# Minibinder substitutions against a flavodoxin-like protein

The target was a flavodoxin-like domain-containing protein from Actinomycetota.

Target sequence: MNVVVVYESRTGTTREAAELIGGAARRAGADVHVFPIEHIELKPLAEADMVFVGSWVDGLFFFGQRPGGARKIWALPAIDRKRMSVFCTYAKNPGKTLRKMAGILEAKGAEVVEEQAFHRKRLDVGLDAYVADALAAVPVAGSGNRA

Starting binder: MEEEKFKKELVKFLNYLYYALIEIIDKFGEDEEAIKYANKDNLDKFEKFLESKKGKMAKKALKLFRKLRKKLEENPDFSVSDIISAMLRFIYKR

Predicted structure:
């Protein structure tokens, strides 16, 4: 199973979450690449069975919360019919950030299967379950999988 | 066969187009017209790269790229990343 984790990070917190997600996916047996959004290698991206996309919450004064780097998320190539999972890191309130990220990707043809917000001080909370649920959405070779 | 060498060169150049696109977006933000103008030079270089290559796959890639570039000029909802996506589908037949 090929997994790519893409992140947009301002202060390093979303990068840390992306690396933790990558680690959890590797422990689950996936072949994982983690890239900042500005330095994605297109071959791994095109070959990925699951792509995680993460950003930080941009939204001063607790209104207008949106994904940081939203225009770079719009620019992601090779996502038509791709299975994807979105995540964000937040300090106070993630608002509608995840739905906005998923909306962007779905408009370009992606199948967004999981969404998870991570508090910047508790990146581990819910992370393992989020990764497990996302990878479970990927069909197993032979399709009649009996677990 | 020369097709595998061409595919590798093509993916490498598409990667450079992607990096350039992200830098342009970071520089110009919400100014869509500035982004289109800034991308023209990179698209011209990519077209010249395709024109310099020989073989059936290179000619098909050039024909596809020229069609996509025309679509970029005529359709406000079509983007450079859509060109990259279409060229990747051509390479990997997706």
């Amino acid at each position: 199973m090929n997994v790519v984790v893409v992140y947009e990070s301002r202060t390093g917190t979303t990068r840390e979450a992306a690396e933790l997600i990558g680690g959890a996916a590797r422990r689950a047996g996936a072949d994982v690449h983690v890239f900042p959004i500005e330095h994605i290698e297109l071959k791994p991206l095109a070959e990925a069975d699951m792509v995680f996309v993460g950003s930080w919450v941009d939204g001063l004064f607790f209104f207008g919360q949106r994904p940081g780097g939203a225009r770079k998320i719009w620019a992601l190539p090779a996502i038509d019919r791709k299975r994807m999972s979105v995540f964000c890191t937040y300090a106070k309130n993630p608002g509608k950030t995840l739905r906005k990220m998923a909306g962007i990707l779905e408009a370009k043809g992606a199948e967004v299967v999981e969404e998870q917000a991570f508090h910047r001080k508790r990146l581990d909370v819910g992370l393992d379950a989020y990764v497990a649920d996302a990878l479970a959405a990927v069909p197993v070779a032979g399709s009649g999988n009996r677990a | 066969m020369e097709e595998e060498k061409f595919k590798k060169e093509l993916v490498k150049f598409l990667n450079y187009l992607y990096y350039a696109l992200i830098e342009i977006i970071d520089k110009f933000g919400e100014d869509e017209e500035a982004i289109k103008y800034a991308n023209k030079d990179n698209l011209d270089k990519f077209e010249k790269f395709l024109e310099s290559k020989k073989g059936k796959m290179a000619k098909k890639a050039l024909k596809l790229f020229r069609k996509l570039r025309k679509k970029l000029e005529e359709n406000p909802d079509f983007s450079v990343s859509d060109i990259i996506s279409a060229m990747l589908r051509f390479i990997y037949k997706r």

All structures and effects on binding were computed from models of the interface, not measured.

## Step 1: asparagine 15 to aspartate, tyrosine 18 to leucine, aspartate 26 to glutamate

The binder's Asn15 hydrogen-bonded to the target backbone at Ile40 and Leu42. Its Tyr18 bonded to the target's Ile37 backbone and lay against Ile37, Ile40, Leu42 and Pro77, while Asp26 formed a salt bridge with target Lys72.

Predicted binding was greatly reduced. Glu26 kept the salt bridge, but the bonds to target Ile37 and Ile40 disappeared, probably weakening the hold on that loop.

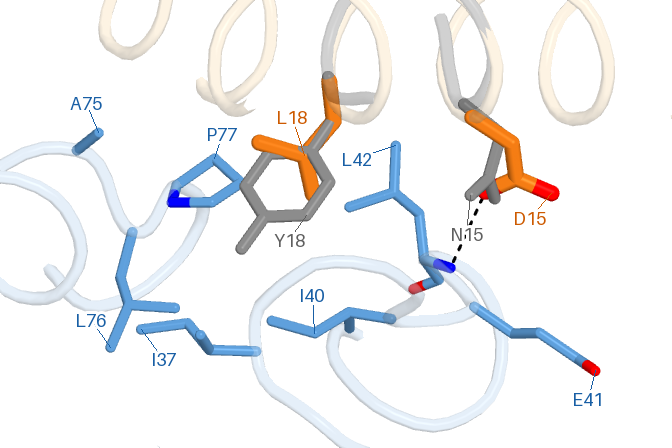
Tyrosine 18 to leucine and asparagine 15 to aspartate near target Ile37, Ile40 and Leu42, with old side chains gray, new ones orange and target residues blue. These views use one predicted model apiece and draw its polar contacts as dashes; the text counts only contacts that most of the models share.

## Step 2: valine 11 to alanine, isoleucine 22 to methionine, serine 85 to leucine

Val11 grazed target Lys43, Ile22 met target Glu38 and Lys72, and Ser85 hydrogen-bonded to the target's Ala78 backbone.

The predicted effect was negative. Ala11 made no stable contact, and Met22 retained both partners. Leu85 reached target Pro77 and Ile79 but could not replace the hydroxyl's bond, a plausible cost.

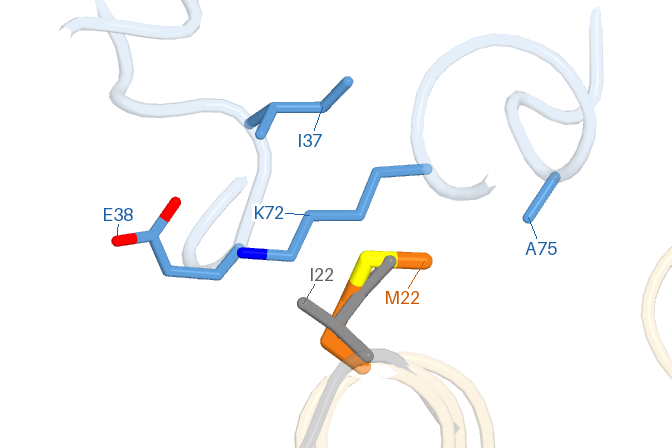
Isoleucine 22 to methionine beside target Glu38 and Lys72.

## Step 3: asparagine 15 to histidine, tyrosine 18 to phenylalanine, leucine 88 to methionine, arginine 94 to methionine

Asn15 and Tyr18 held the target loop, Leu88 touched target Leu42, and Arg94 had no stable partner.

The variant came out behind in the prediction. Both methionines gained target Ala46 and Ala78, but His15 lost the bond to target Ile40, and Phe18, lacking a hydroxyl, lost the one to Ile37. Extra nonpolar contact apparently did not compensate.

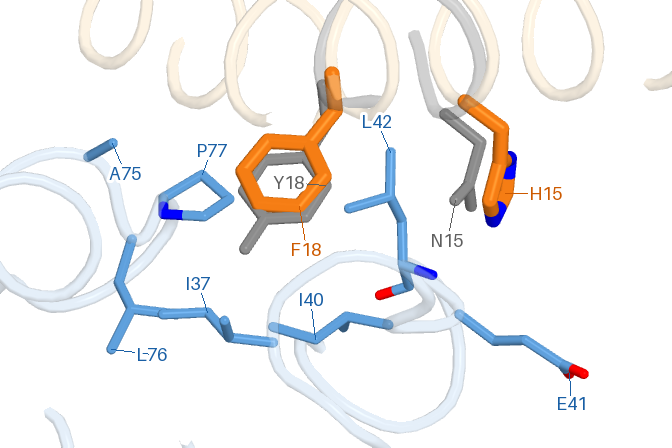
Tyrosine 18 to phenylalanine and asparagine 15 to histidine near target Ile37, Ile40 and Pro77.

## Step 4: asparagine 15 to isoleucine, tyrosine 18 to glutamine, arginine 89 to histidine, arginine 94 to leucine

Besides the loop-binding Asn15 and Tyr18, this step replaced Arg89, which brushed target Asp80, and the unengaged Arg94.

Predicted binding fell sharply, and the binder could not be placed reliably. Losing both loop anchors was a possible cause.

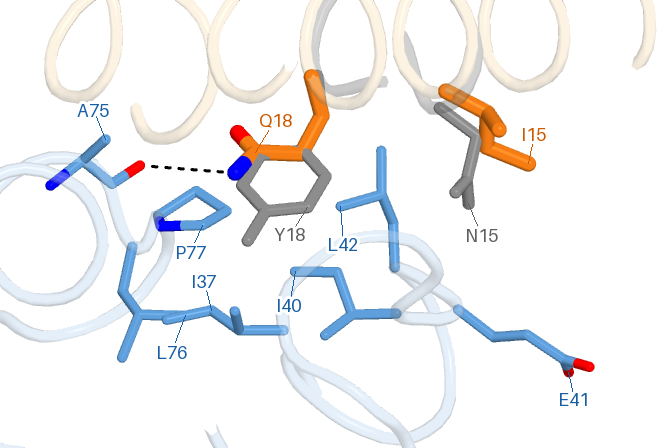
Tyrosine 18 to glutamine and asparagine 15 to isoleucine, with target Ile37, Ile40 and Leu42.

## Step 5: asparagine 15 to glutamine, tyrosine 18 to histidine, isoleucine 22 to leucine, isoleucine 91 to leucine

Asn15, Tyr18 and Ile22 lined the target loop from Ile37 to Leu42; Ile91 made no lasting contact.

These substitutions were predicted to impair binding severely. Gln15 and Leu22 preserved their contacts, whereas the smaller His18 lost target Ile37 and Ile40, making it the likeliest cause. The binder's Arg89 also paired with target Asp80 but approached the like-charged target Arg81.

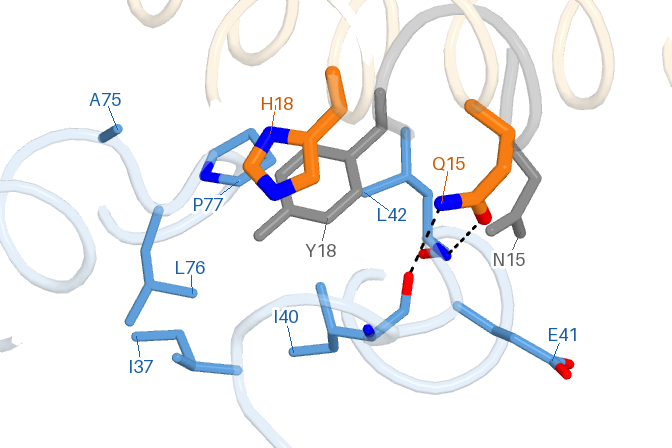
Tyrosine 18 to histidine and asparagine 15 to glutamine near target Ile40, Leu42 and Pro77.

## Step 6: tyrosine 18 to methionine, glutamate 30 to alanine, tyrosine 92 to histidine

Tyr18 bonded to target Ile37, Glu30 rested against target Arg71, and Tyr92 against target Ala46.

The predicted effect was strongly negative. Met18 kept its nonpolar contacts with target Ile40, Leu42 and Pro77 but lost Ile37, again suggesting that hydrophobicity alone was insufficient. Ala30 and His92 only skimmed their partners and may have shared the blame.

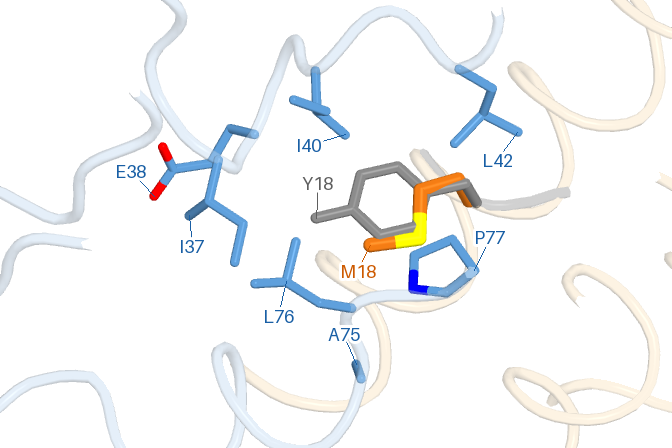
Tyrosine 18 to methionine among target Ile37, Ile40, Leu42 and Pro77.

## Step 7: tyrosine 19 to arginine, isoleucine 22 to methionine, tyrosine 92 to phenylalanine

Tyr19 touched target His39, Ile22 target Glu38 and Lys72, and Tyr92 target Ala46.

Predicted binding improved, and this became the best design so far. Arg19 hydrogen-bonded to target His39, the flexible Met22 added target Ile37, and Phe92 added target Lys43. Together these gains seemingly outweighed the loss of Asn15's bond to target Ile40. Since Met22 had also appeared in step 2, it did not guarantee improvement.

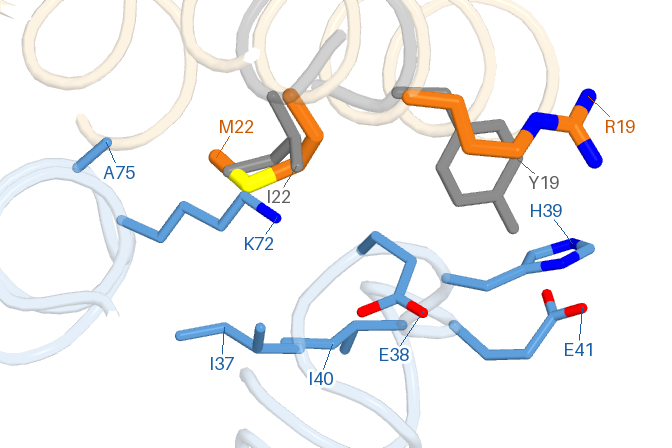
Isoleucine 22 to methionine and tyrosine 19 to arginine near target Ile37, Glu38, His39 and Lys72.

## Step 8: tyrosine 18 to leucine, arginine 19 to histidine, serine 81 to leucine, phenylalanine 92 to lysine

Tyr18 and Arg19 bonded to target Ile37 and His39, Ser81 touched target Ala75, and Phe92 covered target Lys43 and Ala46.

The variant fell far behind in the prediction, with no dependable binding position. Altering four interface residues, including Tyr18, probably removed too much support.

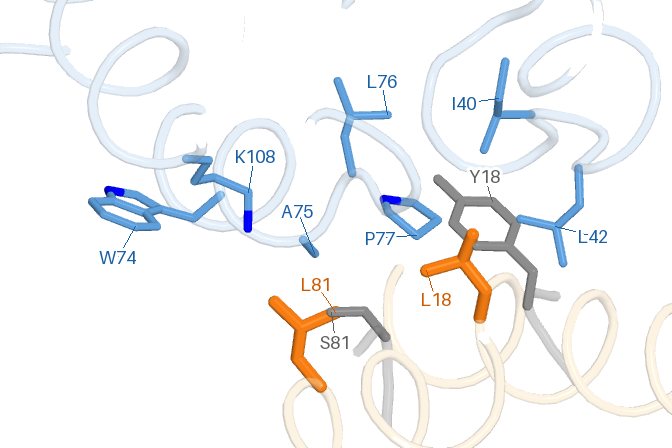
Tyrosine 18 to leucine and serine 81 to leucine, with target Leu42, Ala75, Pro77 and Lys108.

## Step 9: glutamate 2 to leucine, leucine 21 to tyrosine, glutamate 23 to lysine, asparagine 39 to methionine

Of these binder residues, only Leu21 reached the target, lightly touching Ala75.

The set was predicted to strengthen binding and was carried forward as the best design so far. Tyr21 settled against target Ala75, and the binder's Ser81 gained backbone bonds to target Ala75 and Leu76, although Asp82 lost its salt bridge to target Lys108. The larger ring may have improved the fit, but indirect effects of the other three substitutions could not be excluded.

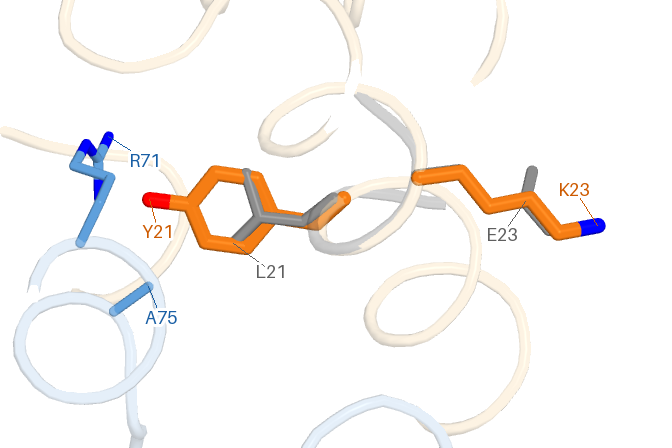
Leucine 21 to tyrosine and glutamate 23 to lysine, with target Arg71 and Ala75.

## Step 10: asparagine 15 to methionine, tyrosine 21 to methionine, isoleucine 35 to tyrosine, phenylalanine 92 to tyrosine

Asn15 bonded to target Leu42, Tyr21 met target Ala75, Ile35 grazed target Arg71, and Phe92 covered target Lys43 and Ala46.

Predicted binding was much weaker. The last three positions kept their partners, but Met15 lost the hydrogen bond, Tyr18 lost target Leu42, and Ser81 lost its bond to target Ala75. These losses probably outweighed renewed contacts with target Lys108.

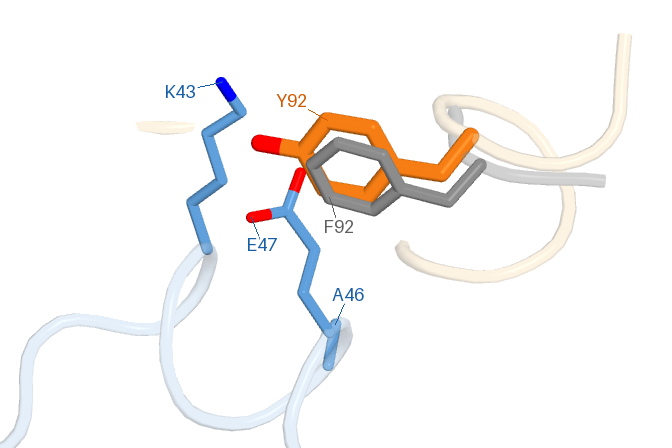
Phenylalanine 92 to tyrosine beside target Lys43, Ala46 and Glu47.

## Step 11: lysine 7 to arginine, glutamate 30 to aspartate, methionine 57 to leucine

Glu30 now formed a salt bridge with target Arg66; Lys7 and Met57 had no stable target contacts.

Predicted binding was essentially unchanged, and the substitutions were not kept. The shorter Asp30 lost the bridge and only brushed target Arg71, suggesting that this ion pair contributed little.

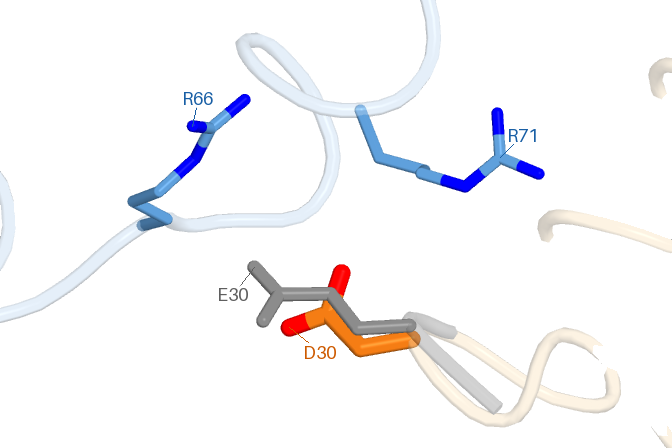
Glutamate 30 to aspartate near target Arg66 and Arg71.

## Step 12: asparagine 15 to tryptophan, isoleucine 25 to lysine, leucine 88 to methionine

Asn15 and Leu88 both engaged target Leu42, and Ile25 lay against target Arg71.

A large negative effect was predicted, and the complex had no reliable arrangement. Tryptophan may have crowded the target loop, or Lys25 may have repelled target Arg71.

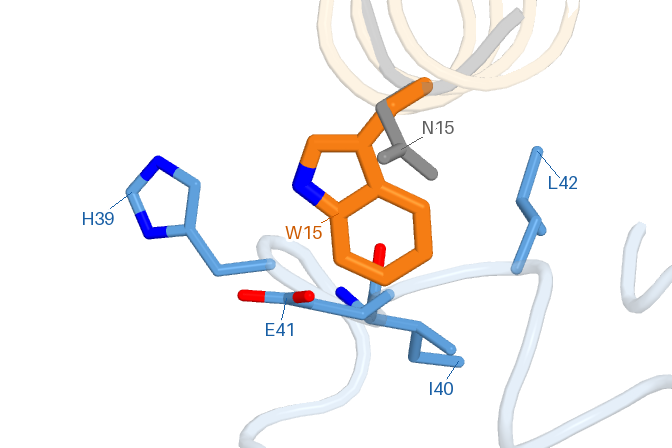
Asparagine 15 to tryptophan, overlaid on the earlier design's pose, beside target His39, Ile40, Glu41 and Leu42.

## Step 13: leucine 14 to proline, aspartate 26 to glutamate, phenylalanine 92 to tryptophan

Leu14 skimmed target Leu42, Asp26 paired with target Lys72, and Phe92 touched target Lys43 and Ala46.

The changes were predicted to weaken binding. Trp92 kept both partners, but Glu26 lost the salt bridge. Proline may also have distorted the helix carrying Asn15 and Tyr18.

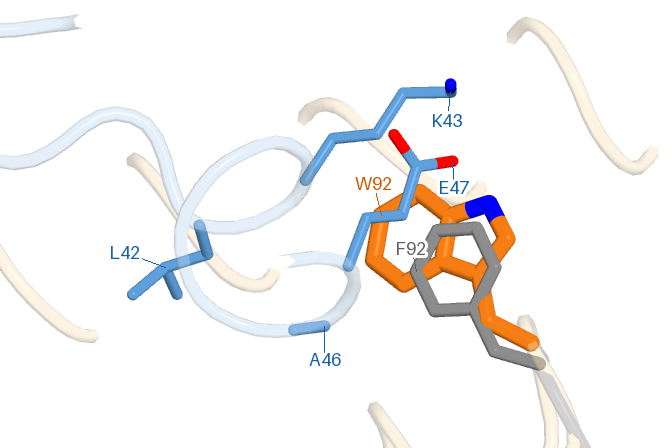
Phenylalanine 92 to tryptophan near target Lys43 and Ala46.

## Step 14: lysine 12 to aspartate, aspartate 26 to glutamate, glutamate 30 to aspartate, phenylalanine 65 to tyrosine

Asp26 and Glu30 paired with target Lys72 and Arg66, respectively; Lys12 and Phe65 had no regular partners.

The prediction showed little change, so the best design so far stood. Asp30 again lost its bridge, while Glu26 kept its own. Glutamate 26 thus seemed tolerable, casting more suspicion on the other substitutions of step 13.

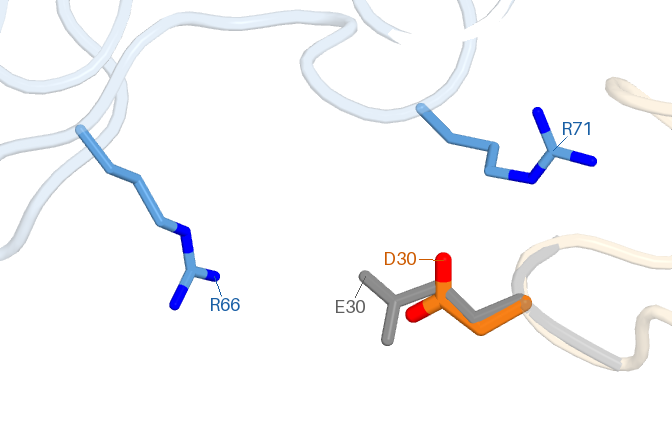
Glutamate 30 to aspartate, with target Arg66 and Arg71.

## Step 15: arginine 19 to glutamine, isoleucine 25 to valine, glycine 29 to serine

Arg19 touched target His39, Ile25 rested on target Arg71, and Gly29 grazed that same arginine.

Predicted binding was reduced. Gln19 kept target His39, Val25 added target Lys72 and Ala75, and the Ser29 backbone bonded to target Arg71. These contacts did not explain the decline.

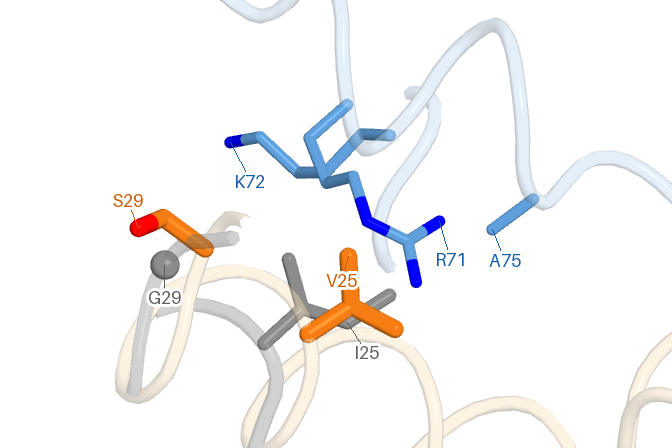
Isoleucine 25 to valine and glycine 29 to serine near target Arg71, Lys72 and Ala75.

## Final design

The best design overall combined the substitutions of steps 7 and 9. It came out ahead of the starting binder in the prediction, with a confidently modelled interface.

Final binder: MLEEKFKKELVKFLNYLYRAYMKIIDKFGEDEEAIKYAMKDNLDKFEKFLESKKGKMAKKALKLFRKLRKKLEENPDFSVSDIISAMLRFIFKR

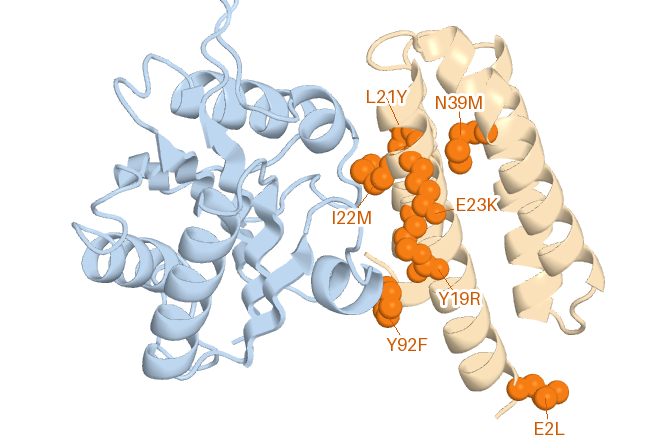
The final complex, with the target pale blue, the binder pale orange and side chains differing from the start as orange spheres.

## What the predictions favored

The predictions favored tyrosine at binder position 18, combining a hydrogen bond to the target's Ile37 backbone with a ring against Ile40, Leu42 and Pro77. They also favored asparagine at 15, bonded to the target's Leu42 backbone. Every variant replacing either fell behind, although none changed one alone.

Around this core, the preferred binder placed small hydroxyl side chains, Ser81 and Ser85, against the target backbone at Ala75, Leu76 and Ala78. Tyr21, Ile84, Leu88 and Phe92 covered target Ala75, Pro77, Leu42 and Ala46, respectively, while the long Arg19 and Met22 reached target His39 and Glu38. An acidic residue at 26 suited target Lys72, whereas the bridge from position 30 appeared dispensable.

The predictions argued against trading hydrogen bonds to the target backbone for nonpolar bulk and, less certainly, against proline in the first helix or positive charge beside target Arg71.